An antibody Fv against a YdhG-like domain-containing protein

The binder covered a surface of strands and loops, rich in arginines and aromatic side chains, on a YdhG-like domain-containing protein from unclassified Candidatus Dadabacteria. All structures and effects on binding described here were computed from models of the complex, not measured.

Target: MTIDEYMAKVPAGRRGRVEEIMGRTRSWFPDARITIRYRIPTFVIGRNWVSVANQKGYVSVYTCSQEHIAPYIEKHPGIKHGTGCLNFRDRDEIDFGDLMEVVSRALTMKKA

Starting Fv: VH: QVQLQESGPGLVKPSETLSLTCTVSGYSSSDFYVENWIRQPFGKGLEWMGYIFNNGSIYFNPSLKNRVTISRDTSKNQFSLKLSSVTAADTAVYYCARIEGLSGFQYWGQGTTVTVSS VL: DIQMTQSPSSLSASVGDRVTITCRASQDIGEFLNWYQQKPGKAPKLLIYYADELQSGVPSRFSGSGSGTDYTFTISSLQPEDIATYFCQQSDSDLRTFGGGTKLEIK

Predicted starting complex, target first:
Amino acid sequence: MTIDEYMAKVPAGRRGRVEEIMGRTRSWFPDARITIRYRIPTFVIGRNWVSVANQKGYVSVYTCSQEHIAPYIEKHPGIKHGTGCLNFRDRDEIDFGDLMEVVSRALTMKKA
Amino acid sequence: QVQLQESGPGLVKPSETLSLTCTVSGYSSSDFYVENWIRQPFGKGLEWMGYIFNNGSIYFNPSLKNRVTISRDTSKNQFSLKLSSVTAADTAVYYCARIEGLSGFQYWGQGTTVTVSS
Amino acid sequence: DIQMTQSPSSLSASVGDRVTITCRASQDIGEFLNWYQQKPGKAPKLLIYYADELQSGVPSRFSGSGSGTDYTFTISSLQPEDIATYFCQQSDSDLRTFGGGTKLEIK
């Protein structure tokens, strides 16, 4: 599966949001390798990664740790999240400045 | 920590469907997890059979010719394997295994032997 | 499919010896290479992930190195409890593949 094949399966109403998150991540980290893992788009630097997924009810940004997402959820307590992922519903605004910190931690932070 | 345990019949007749369940217990600190089935014929190597990602996405080893089904029951903390149209070549130890954000299989069940015989 | 070629298939060594096992991938898999220990009758146990990171609770005599296509697993000083079969495994692809294994025995 390619990135283009994945994007073709994203509903039209969600595609712009997924594209914007990916485009900004590419701009912030131009040296990251972009691939498909677990059938979702994944950015990789060395052993570090962040994934972007369209889900039934939201768009997810997956990371491997609470430490990566903590700055975002502290500032945005109404955003749905797991222990290492942010889940943006269609009605949720995305703060890309604060998202950049999450993505930066996921792609550059050594595992504790 | 997460613990995994396989269960199911140890003997299956040829042409029937092998059915196994893995029960997941213990504390998990990760929302990024992948549940897998892996098998090992006696004295031989390991063969990855397929996964189910926590968002429900599935992928199966093409070598199994679409005989594999993997499903999850989150209300029971279980995931299951079905392998259809079994032959003697499907006799193996079957493991469930889980990835939580690392590159490798961090948690394994103890394994269950399934013999395909008349 | 990414093929994993593991060498040697079997190895005999004495307690205290340095043991080296190699694994070669048919294409570049970066750092996405894992090593497992499997004792008879037991499930595999993850020892090393990301080619060189030790899993929690794994003794420091175990180490890994390599990138791209060539990877090495080392036991710096063999202990009696290290008798097992060792497997490499790649996770760069969704289709996971394992090396054929190395059976380690004590002389």

Numbering runs sequentially along each chain, not by an antibody scheme. Binder residues are marked VH or VL, and unmarked residues are the target's. Each mutant was built on the running best and compared with it.

Mutant 1. VH Tyr51→Asn with VH Tyr59→His was predicted to impair binding severely. In CDR-H2, VH Tyr51 had rested against Tyr38 and VH Tyr59 against Arg39. The mutant could not be placed reliably, so lost aromatic surface was only a possible cause. The starting design was kept.

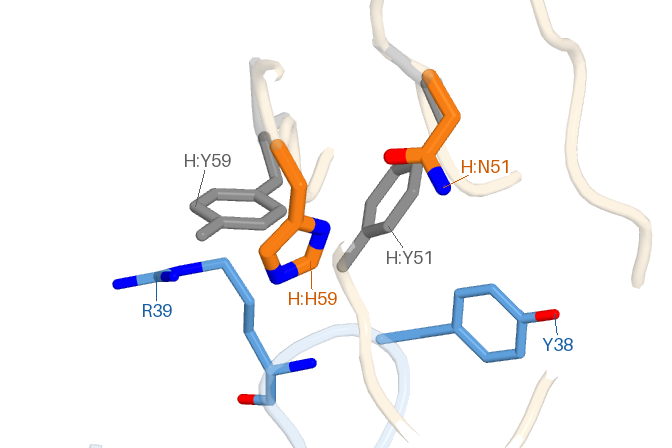
VH Tyr51→Asn and VH Tyr59→His are overlaid on the earlier pose near Tyr38 and Arg39, with old side chains gray, new ones orange and target residues blue. Only one of the repeated predictions is pictured each time, with dashes for its possible hydrogen bonds; some don't hold up in repeat predictions, and the text doesn't count them.

Mutant 2. VH Ser29→Gln with VH Asp31→Leu, in CDR-H1, was inferior by the score and was dropped. VH Gln29 kept the backbone hydrogen bond to Thr83. VH Asp31 had lain along Gly82, Thr83 and Cys85 and hydrogen-bonded to Thr83, whereas leucine touched only Gly82. This loop's exposed backbone probably suited a polar partner.

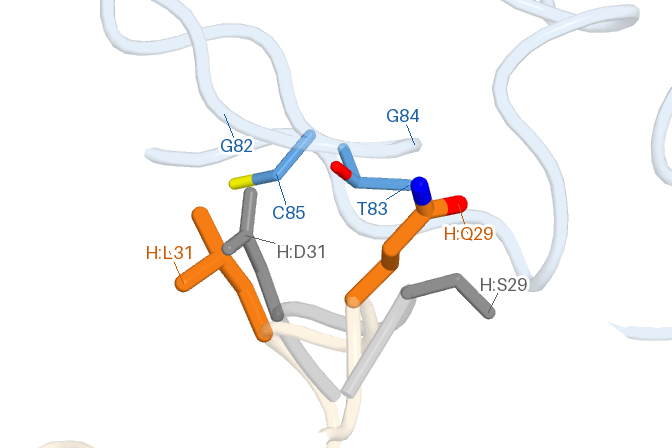
VH Ser29→Gln and VH Asp31→Leu are shown beside the Gly82–Cys85 loop.

Mutant 3. VL Tyr50→Trp was predicted to improve binding greatly and became the running best. The CDR-L2 tyrosine had contacted only Arg47. The larger indole also reached Val44 and Trp49, and the residue's backbone hydrogen-bonded to Arg47. CDR-H3 gained a backbone hydrogen bond from VH Gly101 to Tyr38. This wider engagement plausibly outweighed some lost VL contacts.

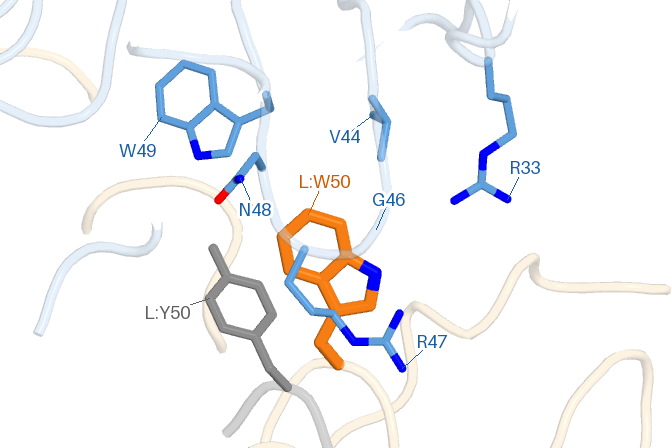
VL Tyr50→Trp is shown with Val44, Arg47 and Trp49.

Mutant 4. VH Val34→Tyr with VH Leu102→Val was predicted to be very harmful and was discarded. VH Val34 had touched Tyr38, while VH Leu102 in CDR-H3 had lain against Arg37 and Trp49. No trustworthy pose emerged, leaving both crowding by tyrosine and valine's shorter reach as conjectures.

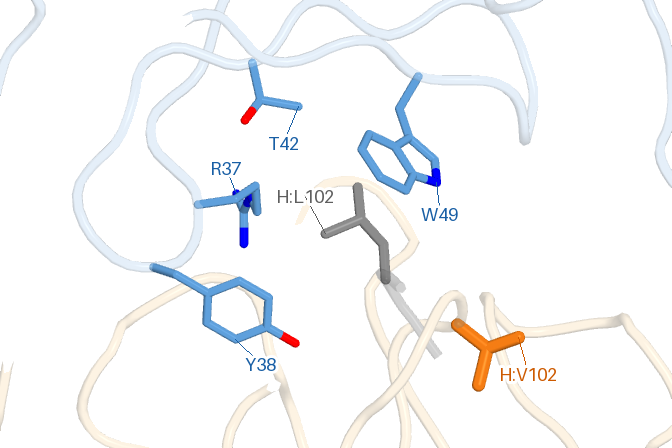
VH Leu102→Val is overlaid on the earlier pose near Arg37, Tyr38 and Trp49.

Mutant 5. VL Phe32→Tyr, in CDR-L1, was far inferior by the score and was not kept. Phenylalanine had contacted Arg33 and Arg37. Tyrosine hydrogen-bonded to Arg37 and touched Val44 but left Arg33, and the bond from VH Gly101 to Tyr38 disappeared. Accommodating the hydroxyl may have disturbed the fit, though these mixed changes hardly explained so large a drop.

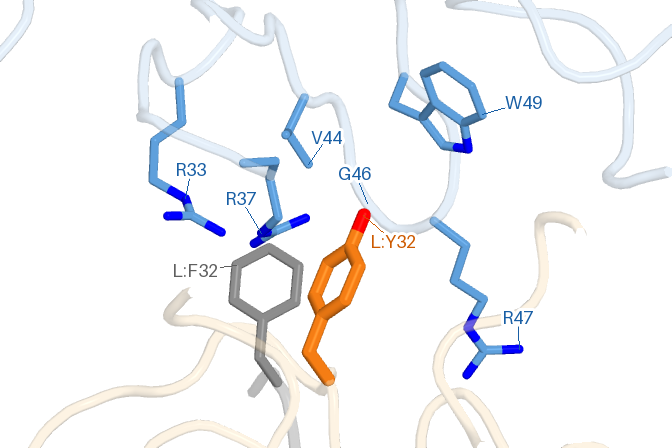
VL Phe32→Tyr is shown with Arg33, Arg37 and Val44.

Mutant 6. VH Leu102→Gln with VL Phe32→Tyr was predicted to impair binding sharply and was set aside. Glutamine retained leucine's contact with Trp49 but not with Arg37, and the tyrosine again left Arg33. Because the VL mutation had already fared badly alone, little could be concluded about glutamine.

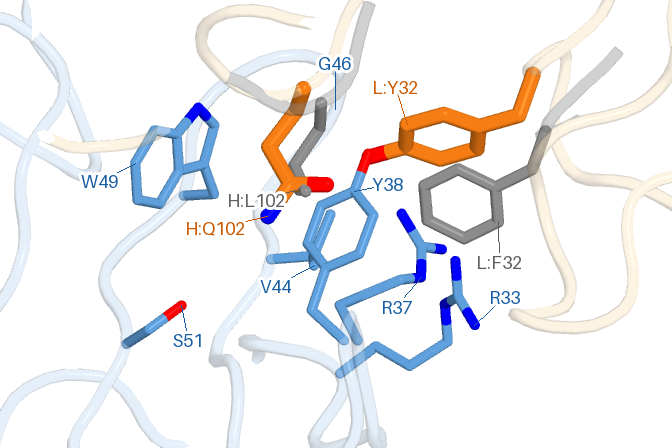
VH Leu102→Gln and VL Phe32→Tyr are shown around Arg33, Arg37 and Trp49.

Mutant 7. VH Asn54→Val with VH Ile99→Thr was predicted to be helpful, and both were carried forward. VH Asn54 in CDR-H2 had lacked a stable partner, whereas valine settled against Tyr62 as VH Phe53 left it. VH position 99 only grazed Tyr38 before and after. A nonpolar side chain against an aromatic ring was the likelier source of the gain, although neither mutation was tested alone.

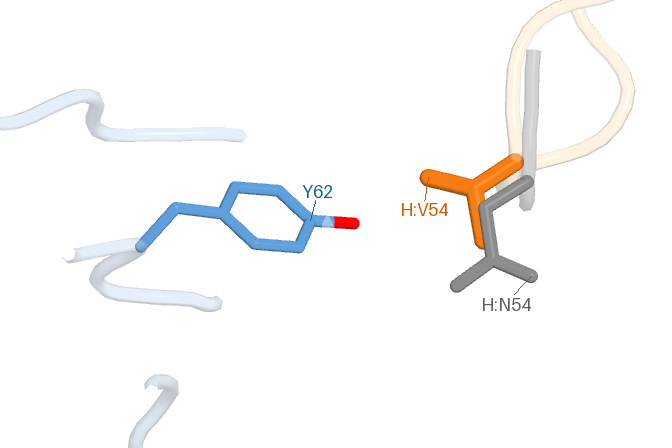
VH Asn54→Val is shown beside Tyr62.

Mutant 8. VH Phe32→Pro was predicted to be highly harmful and was rejected. The CDR-H1 phenylalanine had nestled among Tyr38, Trp49 and Tyr62. Proline instead met Thr63, Cys64, Thr83 and Gly84 in a shifted pose, and the hydrogen bonds from VH Ser29 and VH Asp31 to Thr83 broke. Removing the ring and constraining the backbone probably dislodged an anchor.

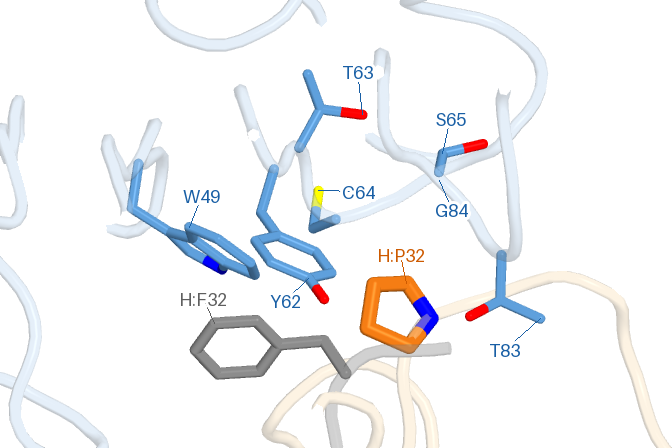
VH Phe32→Pro is shown with Trp49, Tyr62, Thr63, Cys64, Thr83 and Gly84.

Mutant 9. VH Tyr59→Asp with VL Trp50→Tyr was superior by the score and became the running best. VH Tyr59 had by then only skimmed Arg39, and aspartate formed a salt bridge with it. The restored VL tyrosine contacted just Arg47, while VL Phe32 took up Val44. Since tryptophan had earlier beaten tyrosine, the new charge pair may have more than paid for the reversion, but their effects were not separated.

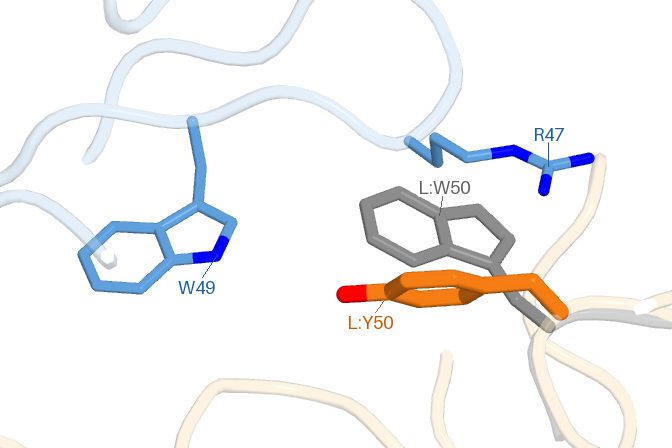
VL Trp50→Tyr is shown near Arg47 and Trp49, with the old binder overlaid on the new pose.

Mutant 10. VH Leu102→Gln with VL Asp92→Arg was predicted to impair binding heavily and was dropped. Glutamine hydrogen-bonded to Arg37 and stayed against Trp49 but lost leucine's contact with Tyr38. In CDR-L3, VL Asp92 had formed a salt bridge with Arg33 and a backbone hydrogen bond to Arg37, and arginine kept neither. Repulsion among arginines was a plausible contributor.

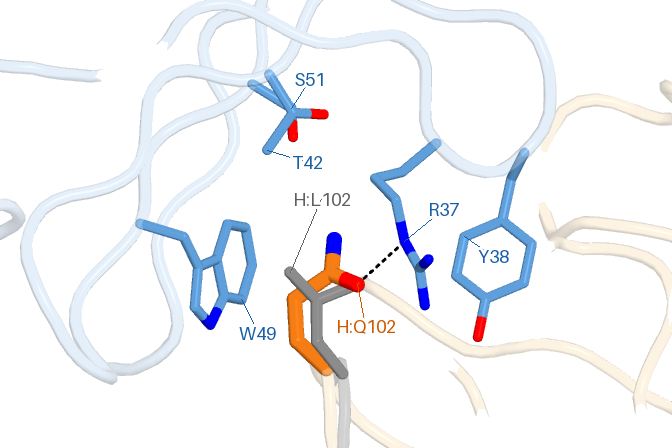
VH Leu102→Gln is shown with Arg37, Tyr38 and Trp49.

Mutant 11. VH Leu102→Tyr with VL Glu53→Asp was inferior by the score, so the running best stood. Tyrosine kept leucine's partners, Arg37, Tyr38 and Trp49, and the shorter acid still paired with Arg47. Contacts between CDR-L3 and Arg37 were reshuffled, but nothing clearly accounted for the decline.

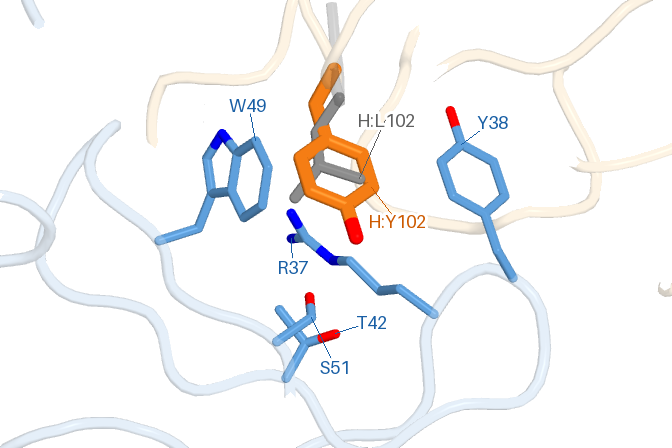
VH Leu102→Tyr is shown among Arg37, Tyr38 and Trp49.

Mutant 12. VH Ile58→Thr was predicted to be harmless, but offered no gain and was not adopted. The CDR-H2 isoleucine had only brushed Arg39, and threonine made a backbone hydrogen bond to it. That bond needs no particular side chain, and the position seemed peripheral.

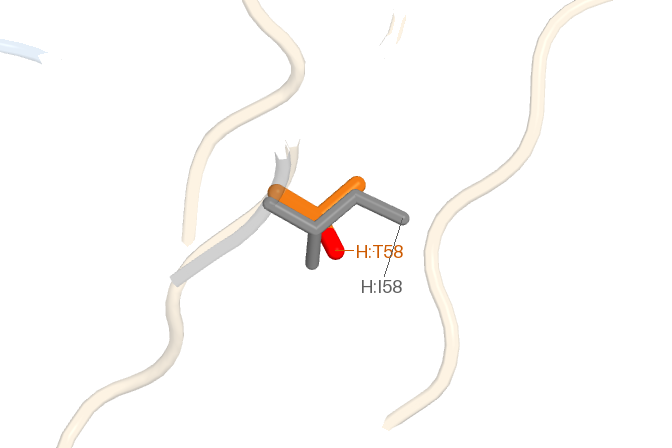
VH Ile58→Thr is shown with no target residue near enough to draw.

Mutant 13. VH Asp31→Asn with VL Asp92→Asn was about level by the score, leaving the running best unchanged. VH Asp31 had hydrogen-bonded to the backbone of Thr83, Gly84 and Cys85, and asparagine stayed on that loop, bonded to Thr83. VL Asn92 gave up the Arg33 salt bridge and only grazed Arg33 and Arg37. Neither charge appeared essential, unless opposing effects cancelled.

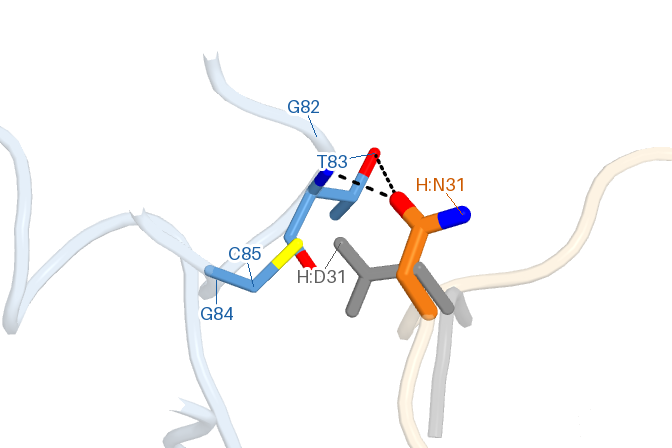
VH Asp31→Asn is shown against the Gly82–Cys85 loop.

Mutant 14. VH Asp31→Tyr with VL Arg96→Asn was predicted to be strongly harmful and was discarded. Tyrosine touched Gly82 and Thr83 but made none of aspartate's hydrogen bonds. VL Arg96 in CDR-L3 had rested against Tyr38 and hydrogen-bonded to it, whereas asparagine found no lasting partner. These losses apparently outweighed any relief from removing a positive charge near Arg37.

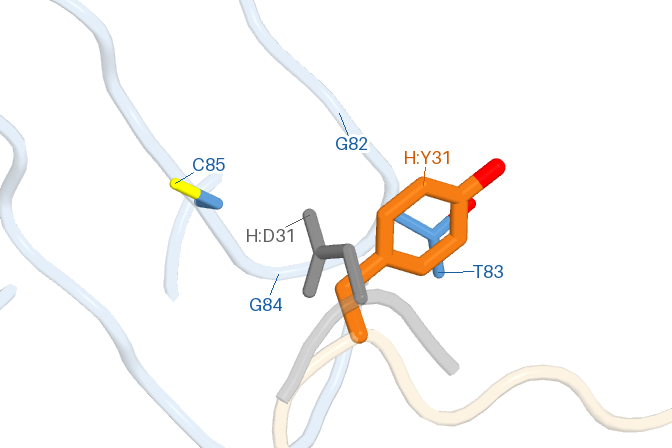
VH Asp31→Tyr is shown beside the Gly82–Cys85 loop.

Mutant 15. VH Asn55→Trp with VL Glu31→Arg was far inferior by the score and was not retained. VH Asn55 had hydrogen-bonded to Gln55, while tryptophan spread over Ile40, Ala53, Gln55 and Tyr62, hydrogen-bonding to the last. VL Arg31 lost glutamate's salt bridge with Arg47, and the bridge from VL Asp52 to Arg47 vanished too. Charge reversal was the likelier culprit, though the tryptophan could also have been too bulky.

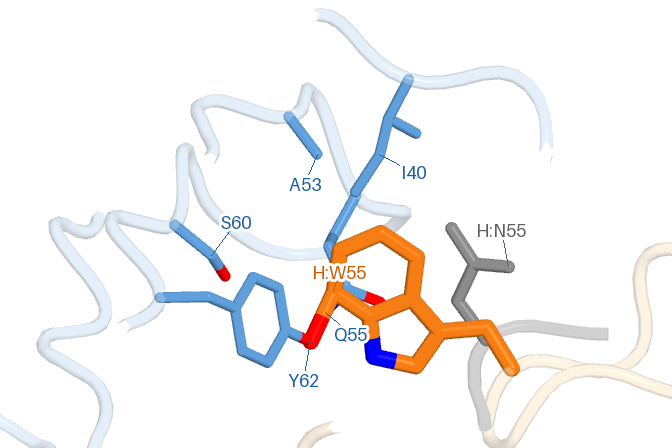
VH Asn55→Trp is shown with Ile40, Ala53, Gln55 and Tyr62.

The best design overall was mutant 9, predicted to bind far better than the start, with a confidently modelled interface. It carried VH Asn54→Val, VH Tyr59→Asp and VH Ile99→Thr, and its VL had returned to the starting sequence.

Final Fv: VH: QVQLQESGPGLVKPSETLSLTCTVSGYSSSDFYVENWIRQPFGKGLEWMGYIFVNGSIDFNPSLKNRVTISRDTSKNQFSLKLSSVTAADTAVYYCARTEGLSGFQYWGQGTTVTVSS VL: DIQMTQSPSSLSASVGDRVTITCRASQDIGEFLNWYQQKPGKAPKLLIYYADELQSGVPSRFSGSGSGTDYTFTISSLQPEDIATYFCQQSDSDLRTFGGGTKLEIK

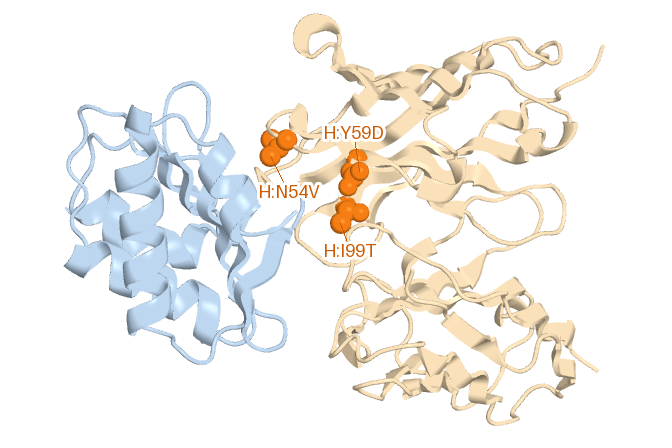
The final complex is shown with the target pale blue, the binder pale orange and side chains differing from the start as orange spheres.

The predictions favored nonpolar contact with the target's aromatics: VH Phe32 among Tyr38, Trp49 and Tyr62, VH Val34, VH Tyr51, VH Phe53 and VH Leu102 around Tyr38, and VH Val54 on Tyr62. VL Arg96 added a hydrogen bond to Tyr38. The target's arginines were best met by acids: VH Asp59 at Arg39, VL Glu31, VL Asp52 and VL Glu53 at Arg47, and VL Asp92 and VL Asp94 at Arg33 and Arg37. The Gly82–Cys85 loop suited a small hydrogen-bonding residue, Asp or Asn, at VH position 31. VL position 50 suited an aromatic, with tryptophan preferred in the only isolated comparison.

The clearest things to avoid were proline at VH position 32 and tyrosine at VL position 32. On evidence from paired mutations only, the predictions also disfavored replacing VH Leu102, putting leucine or tyrosine at VH position 31, shrinking VH Tyr51 or VL Arg96, and turning acids that faced the target's arginines into arginine.